# Mutating an antibody Fv against YqfC

The target is the sporulation protein YqfC from Bacillota.

Target sequence: MDLRRGVSEALDLPKEIMLDLPLISLMGREEITIENHKGILTYGEESIRIGTKAGTLCIRGEDLGLKQLTTDVLVITGKVVALEFLT

Starting Fv, numbered sequentially along each chain: VH: QVQLVQSGAEVKKPGASVKVSCKASGYTFDDYMMNWVRQATGQGLEWMGGMLVGFGLTGYAQKFQGRVTMTTNTAISTAYMELSSLRSEDTAVYYCVRGDMSINPAARKNRTAPWGQGTLVTVSS VL: QSVLTQPPSASGTPGQRVTISCSGSSSNSDLEDVSWYQQLPGTAPKLLIYSKNKRASGVPDRFSGSKSGTSASLAIGGLQSEDEADYYCAALDPSERLGWVFGGGTRLTVL

The predicted pose of the binder on its target:
């Protein structure tokens, strides 16, 4: 059974909460929200690197900045160009 | 208009600690990263660490990990850097430096990276 | 920890154009968020260039920055005697939390 499909439907719990995985949401190309993050590793205008259980997440762009950083939620603003997990 | 004013020079013995203050004015303290950079006489610039002030998030250069602590008192717009277990090679001018990038995009139109005047810390036996 | 390499010295005569290079190591070959600082003798450094090629507030347009591959450059056109200073590049250091790294500095002499 697909882990994402089964758990979400049966228990009304997001898979990322149960597995401590990052939930990544884009609002256009201007805002990106990361839930279940493990904190910021690097912070710059051209890139921001975030720790996650799934690995290091790199947001690349222009004029990047932080709108929100809480224990659970990280919101990045700016012109988002790319999103990649670094190996 | 933007000012970073640091505490005065210090003379310390090896093994002691020093705490340098940096009082900020003329901008929204919480919106910028605050960095600490040192420079030994006749030498280059060395980044020691920094803080995203509004979020209380710190990062330290590995060379100083375990000896440096960076804190802030946001009510008085002041940053602090404390370096412990001082050695003679820690003799340097210590600068606070505001990052050039505000977390508020509207404030990024006037990019500067103001530096404090520097604090000489001399470590001698 | 990343290393940024600059030539230790550079020179030029008034009116010339001089360039100063900054190279990243293998661990910082992308040279992200490159900036340039000028340090006049006896003073704190001053930001000249941010985001590889953008001038900071109040910096004359004869100062320009560029980046190509793993290398960045500061160019100073119309060289003047007051440009005699130490110049440092800086960039993100992805090996350190919230990390930044400075190059070793270039002493510019105006002959």
């Amino acid at each position: 059974m697909d882990l994402r499909r089964g758990v979400s439907e049966a228990l009304d719990l997001p898979k990322e909460i149960m597995l401590d995985l990052p939930l990544i949401s884009l609002m256009g190309r201007e805002e990106i929200t990361i839930e279940n993050h493990k904190g910021i590793l690097t912070y710059g205008e051209e890139s921001i690197r975030i720790g996650t259980k799934a690995g290091t997440l790199c947001i690349r762009g222009e004029d990047l900045g932080l709108k929100q950083l809480t224990t659970d939620v990280l919101v990045i603003t700016g012109k988002v160009v790319a999103l990649e997990f670094l190996t | 208009q933007v000012q970073l004013v640091q505490s005065g020079a210090e003379v310390k013995k090896p093994g002691a600690s020093v705490k340098v203050s940096c009082k900020a004015s003329g901008y929204t303290f919480d919106d910028y990263m605050m960095n600490w950079v040192r420079q030994a006489t006749g030498q280059g610039l060395e980044w020691m660490g920094g803080m995203l002030v509004g979020f209380g998030l710190t990062g330290y250069a590995q060379k100083f990990q375990g000896r440096v602590t960076m804190t802030t008192n946001t009510a008085i717009s002041t940053a602090y850097m404390e370096l412990s277990s001082l050695r003679s090679e820690d003799t340097a001018v210590y600068y606070c430096v505001r990052g050039d990038m505000s977390i508020n995009p509207a404030a990024r139109k006037n990019r500067t990276a103001p530096w404090g005047q520097g604090t000489l810390v001399t470590v001698s036996s | 920890q990343s290393v940024l390499t600059q030539p230790p010295s550079a020179s030029g005569t008034p009116g010339q154009r001089v360039t100063i290079s900054c190279s990243g190591s293998s661990s910082n070959s992308d040279l992200e968020d490159v900036s340039w600082y000028q340090q006049l003798p006896g003073t704190a450094p001053k930001l000249l260039i941010y985001s590889k090629n953008k001038r900071a507030s109040g910096v004359p347009d004869r100062f320009s920055g560029s980046k190509s591959g793993t290398s960045a450059s500061l160019a100073i056109g119309g060289l003047q005697s007051e440009d005699e200073a130490d110049y440092y590049c800086a960039a993100l250091d992805p090996s350190e939390r919230l990390g930044w790294v400075f190059g070793g500095g270039t002493r510019l002499t105006v002959l």

All structures and binding outcomes here are computed predictions rather than measurements, so they may be mistaken.

## Heavy L52M/R108S and light L98I

Our first mutant, heavy L52M/R108S with light L98I, is disfavored by the calculation. Heavy residue 52 moves from target Y43 to I40, and the short heavy S108 loses arginine's hydrogen bond to the target D63 backbone. Light I98 still touches target L41, but without leucine's backbone hydrogen bond. The whole binder also settles differently, so we cannot single out a cause.

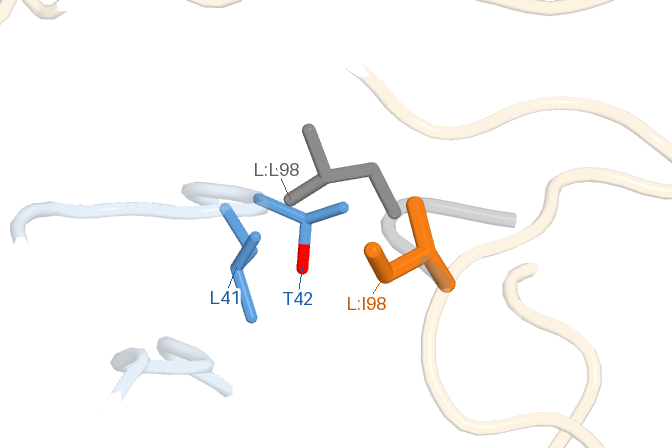
Light L98I near target L41 and T42, with the old binder laid onto the new pose, the old side chain gray, the new one orange and target residues blue. Here and below, any dashes link polar atoms that lie close in one sampled model; only those that persist from model to model count as bonds in the text.

## Light G99R

For light G99R, the predicted effect is negative. Glycine and arginine alike only graze target L41, so the added charge finds no partner. Farther away, heavy L52 lets go of target Y43 and heavy R108 loses its bond to target D63, which suggests an indirect cost.

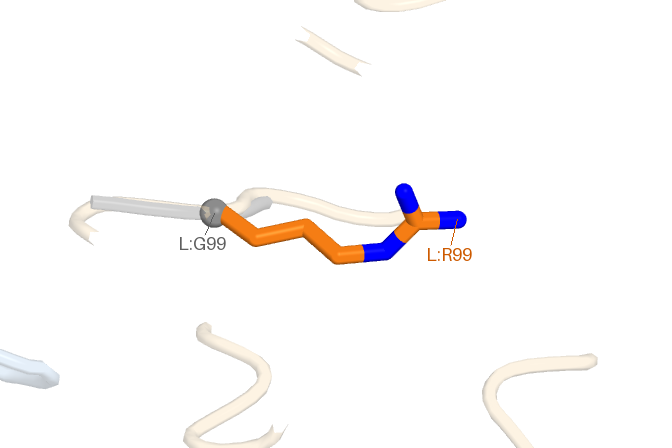
Light G99R, with the old binder laid onto the new pose and no target residue near enough to draw.

## Heavy M101N

Heavy M101N is favored by the calculation. In CDR-H3, methionine lies against target Y43 and E45, whereas asparagine hydrogen-bonds to the backbone of target L64. A compact amide plausibly suits this spot, with its acidic neighbor and available backbone. This mutant becomes the running best.

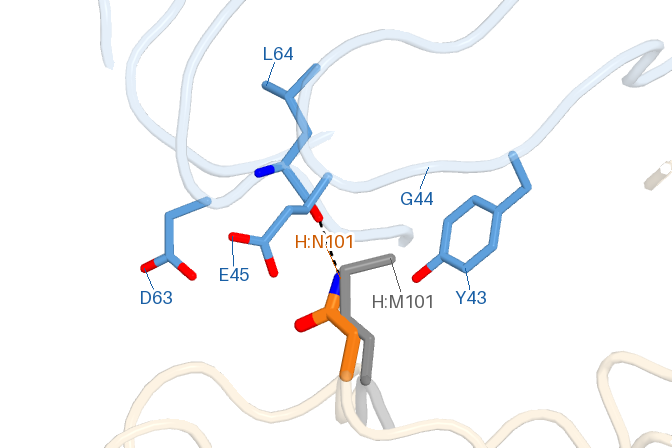
Heavy M101N among target Y43, G44, E45, D63 and L64.

## Heavy L52V and light R97M/L98V

Combining heavy L52V with light R97M/L98V has a negative predicted effect. Heavy V52 trades target Y43 for I40, and light V98 loses the backbone bond to target L41. Light residue 97, previously brushing target I40 and L41, now reaches the target's terminal L86 and T87. The binder has moved, pulling heavy F55 off target L66 and Q68, and the new contacts apparently do not compensate.

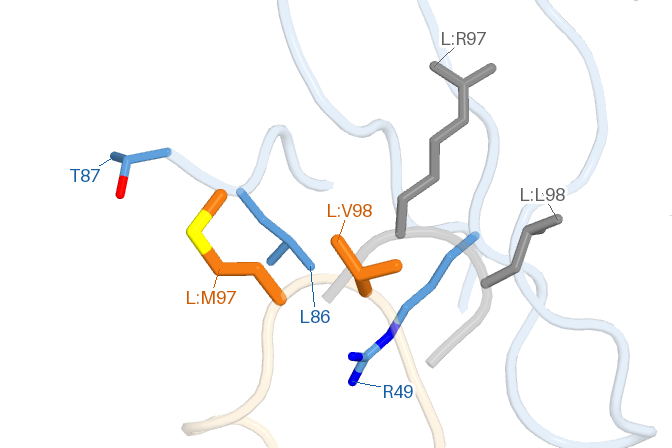
Light R97M/L98V with target R49, L86 and T87, the old binder laid onto the new pose.

## Heavy F55L and light L92P/L98R

The calculation strongly disfavors heavy F55L with light L92P/L98R. In the running best, heavy F55 covers target L66, Q68 and L69, light L92 rests on target G44, and light L98 pairs with the target L41 backbone. The mutant cannot be placed reliably, so we have no new contacts to interpret.

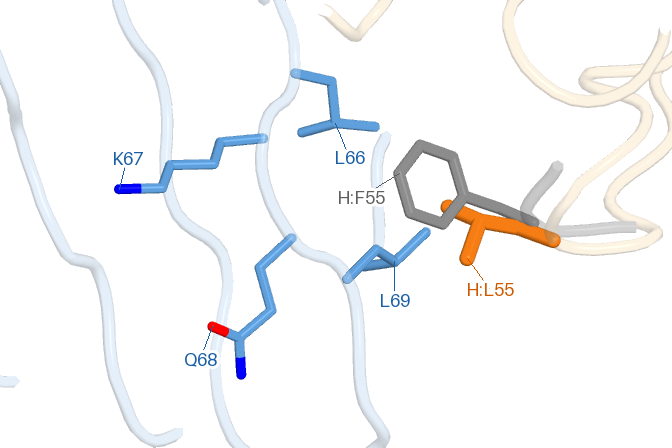
Heavy F55L beside target L66, K67, Q68 and L69, with the mutant laid onto the earlier pose.

## Heavy L52F/L57I and light S51D

With heavy L52F/L57I and light S51D, the predicted effect is strongly negative. Heavy F52 extends beyond target Y43 to I40, L66 and L69, and heavy I57 firms up a faint contact with target L69. But light S51, which hydrogen-bonds to target E45 and E46, becomes an acid next to E45. Repulsion is a likely contributor, and heavy N101 and R108 also lose their bonds to the target backbone.

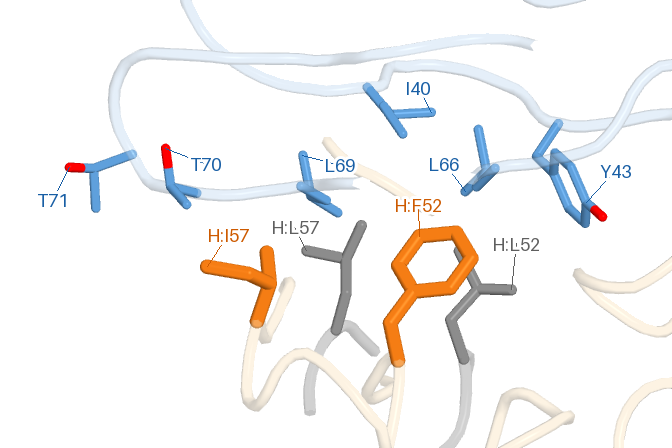
Heavy L52F/L57I with target I40, Y43, L66 and L69.

## Heavy G54K

On its own, heavy G54K is disfavored. Neither glycine nor lysine makes a lasting contact from this CDR-H2 position. Elsewhere, heavy I103 gains a backbone bond to target L66 while heavy N101 loses its bond to target L64. These exchanges do not clearly explain the result.

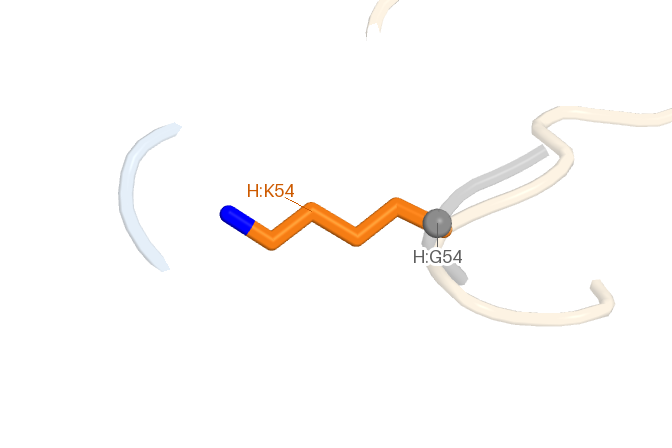
Heavy G54K, with no target residue close enough to show.

## Heavy R108H

Heavy R108H leaves the prediction essentially unchanged. Arginine offers target D63 both a salt bridge and a backbone hydrogen bond, while histidine simply leans against it. Small gains around target E46 and S47 may make up the difference. We keep the arginine.

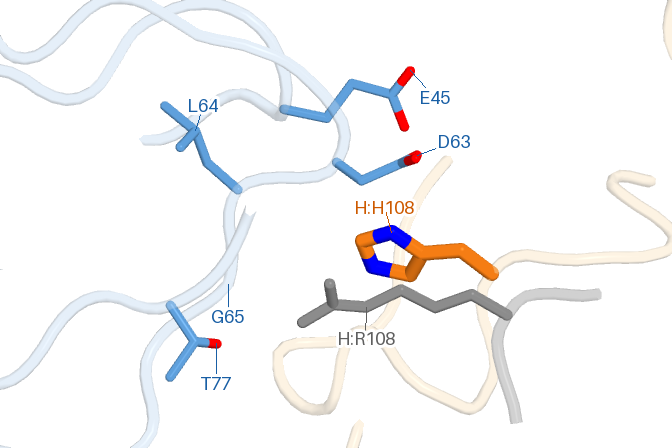
Heavy R108H near target E45, D63, L64 and G65.

## Heavy L52M/F55I and light D93N

Next, heavy L52M/F55I with light D93N is disfavored by the calculation. Heavy M52 adds target I40 and L66 to its Y43 contact, but heavy I55 keeps only target L69, apparently unable to span what the ring covers. Light residue 93 just skims target T42 either way. Light E32 also loses its salt bridge to target R49, another possible cost.

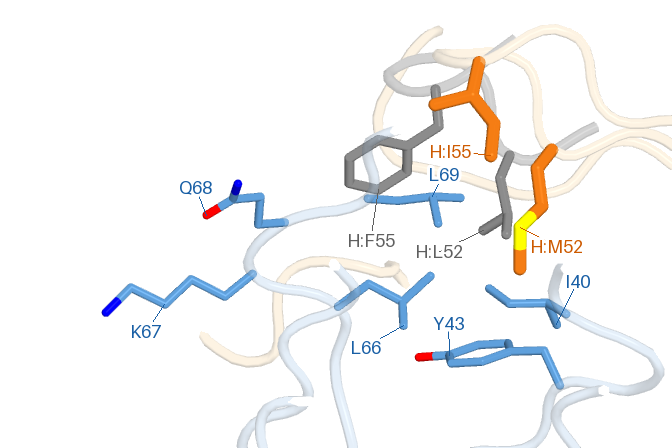
Heavy L52M/F55I facing target I40, Y43 and L66 through L69.

## Light L92F/P94A/R97G

Light L92F/P94A/R97G has a large negative predicted effect. Beforehand, light L92 lies against target G44, with light P94 and R97 only loosely touching the target. Afterward, the model finds no dependable placement. Removing a proline and adding a glycine could loosen CDR-L3, although that remains a guess.

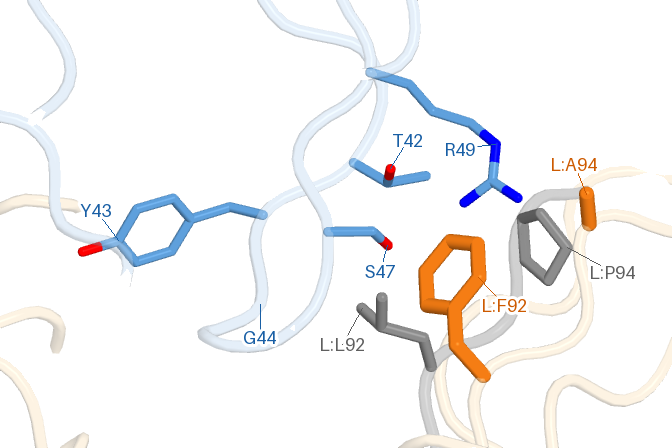
Light L92F/P94A near target T42, G44 and R49, with the mutant laid onto the earlier pose.

## Heavy D100T and light L98I

The pair heavy D100T and light L98I is heavily disfavored. Heavy T100 replaces a like-charge encounter with target E45 by a hydrogen bond, and light I98 preserves the backbone bond to target L41. Light S51 and K54 do lose their hold on target E45, but the contacts hardly explain so large a drop.

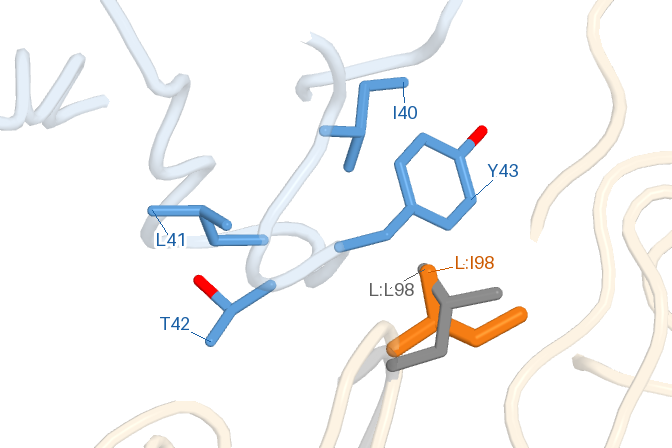
Light L98I alongside target I40, L41, T42 and Y43.

## Heavy N101Y and light E96P

The predicted effect of heavy N101Y with light E96P is negative. Tyrosine keeps the bond to the target L64 backbone, adds one to D63 and spreads over E45 and G65. Meanwhile, heavy R108 loses its own bond to that D63 backbone, so the ring may be displacing a neighbor. Light residue 96 remains peripheral, though proline could alter its loop.

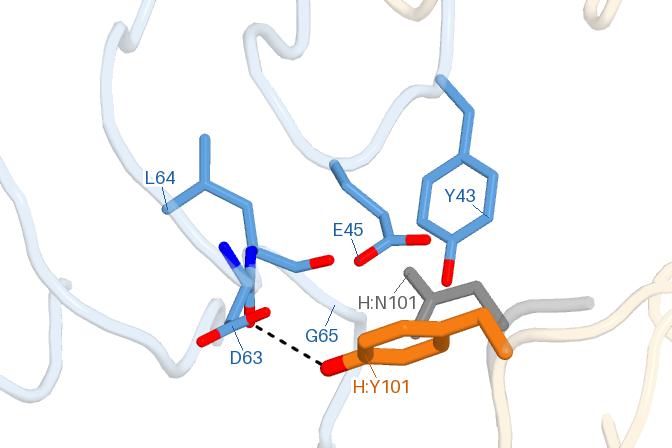
Heavy N101Y with target Y43, E45, D63, L64 and G65.

## Heavy M33Q/L57Y

Heavy M33Q/L57Y has a positive predicted effect. Where heavy L57 only brushes target I40 and L69, tyrosine lies across both, reaches G39 and hydrogen-bonds to the I40 backbone. A ring with a polar tip seems well matched to hydrophobic side chains beside exposed backbone. Heavy Q33 comes just within reach of target Y43, unlike methionine, and heavy N101 switches its bond from target L64 to Y43. We cannot divide the credit, and both mutations enter the running best.

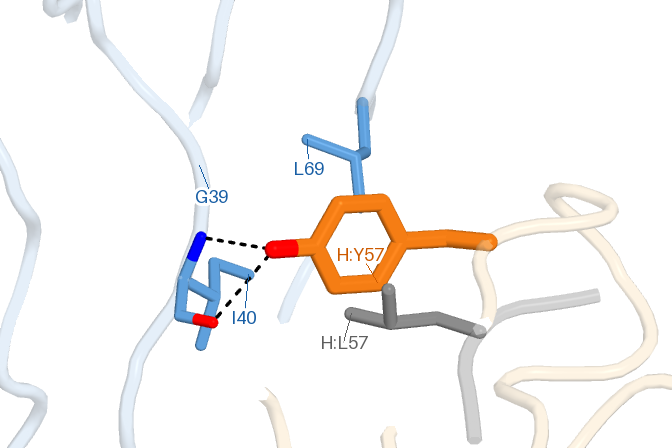
Heavy L57Y against target G39, I40 and L69.

## Heavy G54K/G99D and light D33Y

The calculation favors heavy G54K/G99D with light D33Y. Heavy D99 hydrogen-bonds to target Y43, where glycine offers no contact. Light Y33 turns a faint touch on target G44 into close packing and bonds to the backbones of target E46 and S47. It also removes a negative charge from an acidic neighborhood, which may help. Heavy K54 merely grazes target K67 and, being disfavored alone earlier, may be a passenger. All three are carried forward.

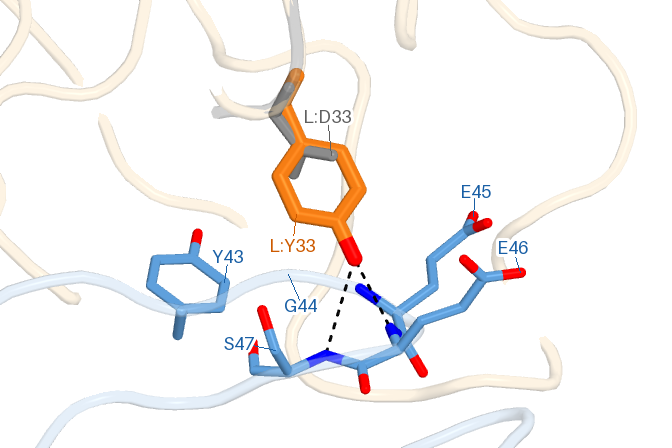
Light D33Y along the target stretch from Y43 to S47.

## Heavy R111S

For heavy R111S, the predicted effect is about neutral. The salt bridge to target E45 disappears, and serine supplies nothing in its place. That ion pair therefore seems dispensable here, though the running best retains it.

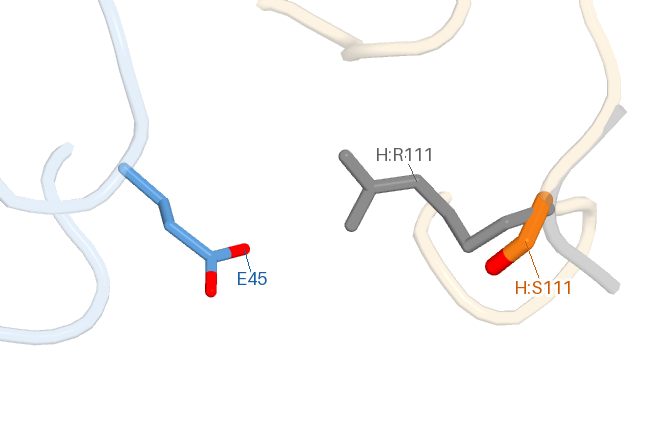
Heavy R111S near target E45.

## Heavy L52M and light E96Y

Heavy L52M with light E96Y is neither favored nor disfavored. Methionine keeps target Y43 and again adds I40 and L66, while light residue 96 stays at the fringe of target L41. Extra contact brings no clear predicted gain, and we take neither mutation forward.

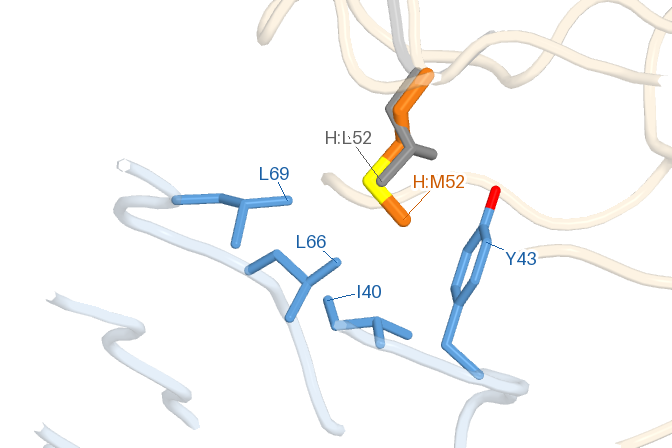
Heavy L52M among target I40, Y43, L66 and L69.

## Heavy Y57L/N101H/R108S

Heavy Y57L/N101H/R108S is sharply disfavored by the calculation. Returning to heavy L57 gives up the close fit on target G39, I40 and L69, along with the backbone bond. Heavy S108 abandons target E45, D63 and L64. Heavy H101 engages target Y43 and G44 more closely than asparagine does, but evidently cannot offset the rest.

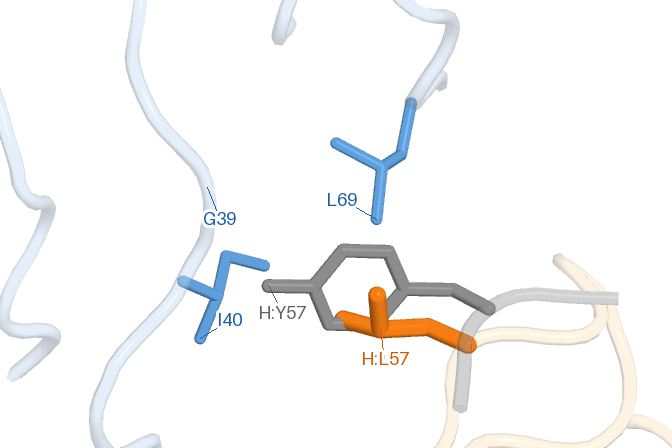
Heavy Y57L beside target G39, I40 and L69.

## Heavy F55I/S102F/I103F

For heavy F55I/S102F/I103F, the predicted effect is markedly negative. Heavy F102 reaches target I40, Y43, I48, G65 and L66, far beyond serine's slight touch on Y43, and takes over the L66 backbone bond from heavy residue 103. However, heavy F103 loses target Y43, heavy I55 again retains only target L69, and heavy R108 loses its salt bridge to target D63. The added bulk seems to come at the expense of existing contacts.

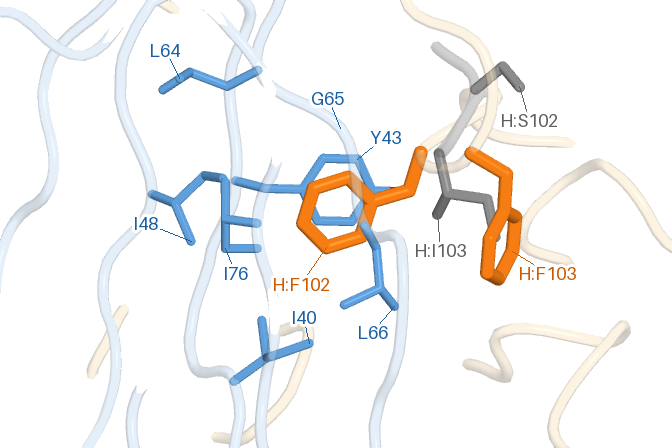
Heavy S102F/I103F with target I40, Y43, I48, G65 and L66.

## What YqfC wants from a binder

The overall best carries heavy M33Q/G54K/L57Y/G99D/M101N and light D33Y. The calculation strongly favors it over the start and models its interface confidently.

Final sequence: VH: QVQLVQSGAEVKKPGASVKVSCKASGYTFDDYQMNWVRQATGQGLEWMGGMLVKFGYTGYAQKFQGRVTMTTNTAISTAYMELSSLRSEDTAVYYCVRDDNSINPAARKNRTAPWGQGTLVTVSS VL: QSVLTQPPSASGTPGQRVTISCSGSSSNSDLEYVSWYQQLPGTAPKLLIYSKNKRASGVPDRFSGSKSGTSASLAIGGLQSEDEADYYCAALDPSERLGWVFGGGTRLTVL

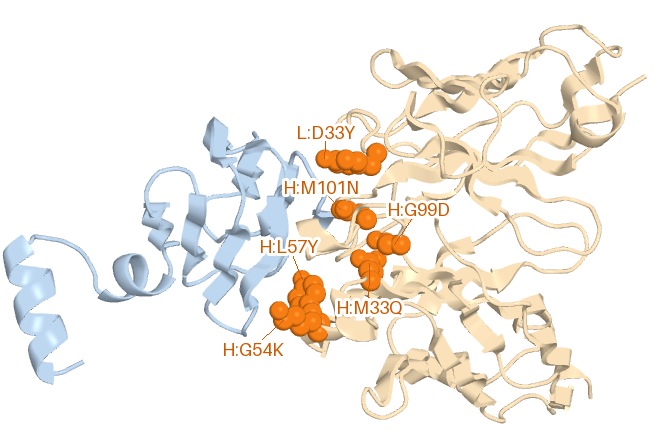
The whole final complex, with the target pale blue, the binder pale orange and side chains that differ from the start as orange spheres.

The predictions favor aromatic cover for the target's hydrophobic patch: heavy F55 over target L66 through L69, and heavy Y57 over target G39, I40 and L69. Target Y43 is central, surrounded by the aliphatic heavy L52, heavy I103 and light L98, with polar company from heavy Q33 and D99.

They also favor hydrogen bonds to the target backbone, from heavy Y57 to target I40, heavy I103 to target L66, light L98 to target L41, and light Y33 to target E46 and S47. At heavy 101, a small amide is preferred to methionine, the only gain traced to a single mutation, although its bond to target L64 does not persist. The salt bridges appear more negotiable, since heavy R108H and R111S are each about neutral.

The predictions argue against shrinking heavy 55 or 57, cutting heavy 108 down to serine, putting an acid at light 51 beside target E45, and crowding CDR-H3 with rings or reworking CDR-L3. Most of these warnings come from combined mutations, so we should hold each loosely.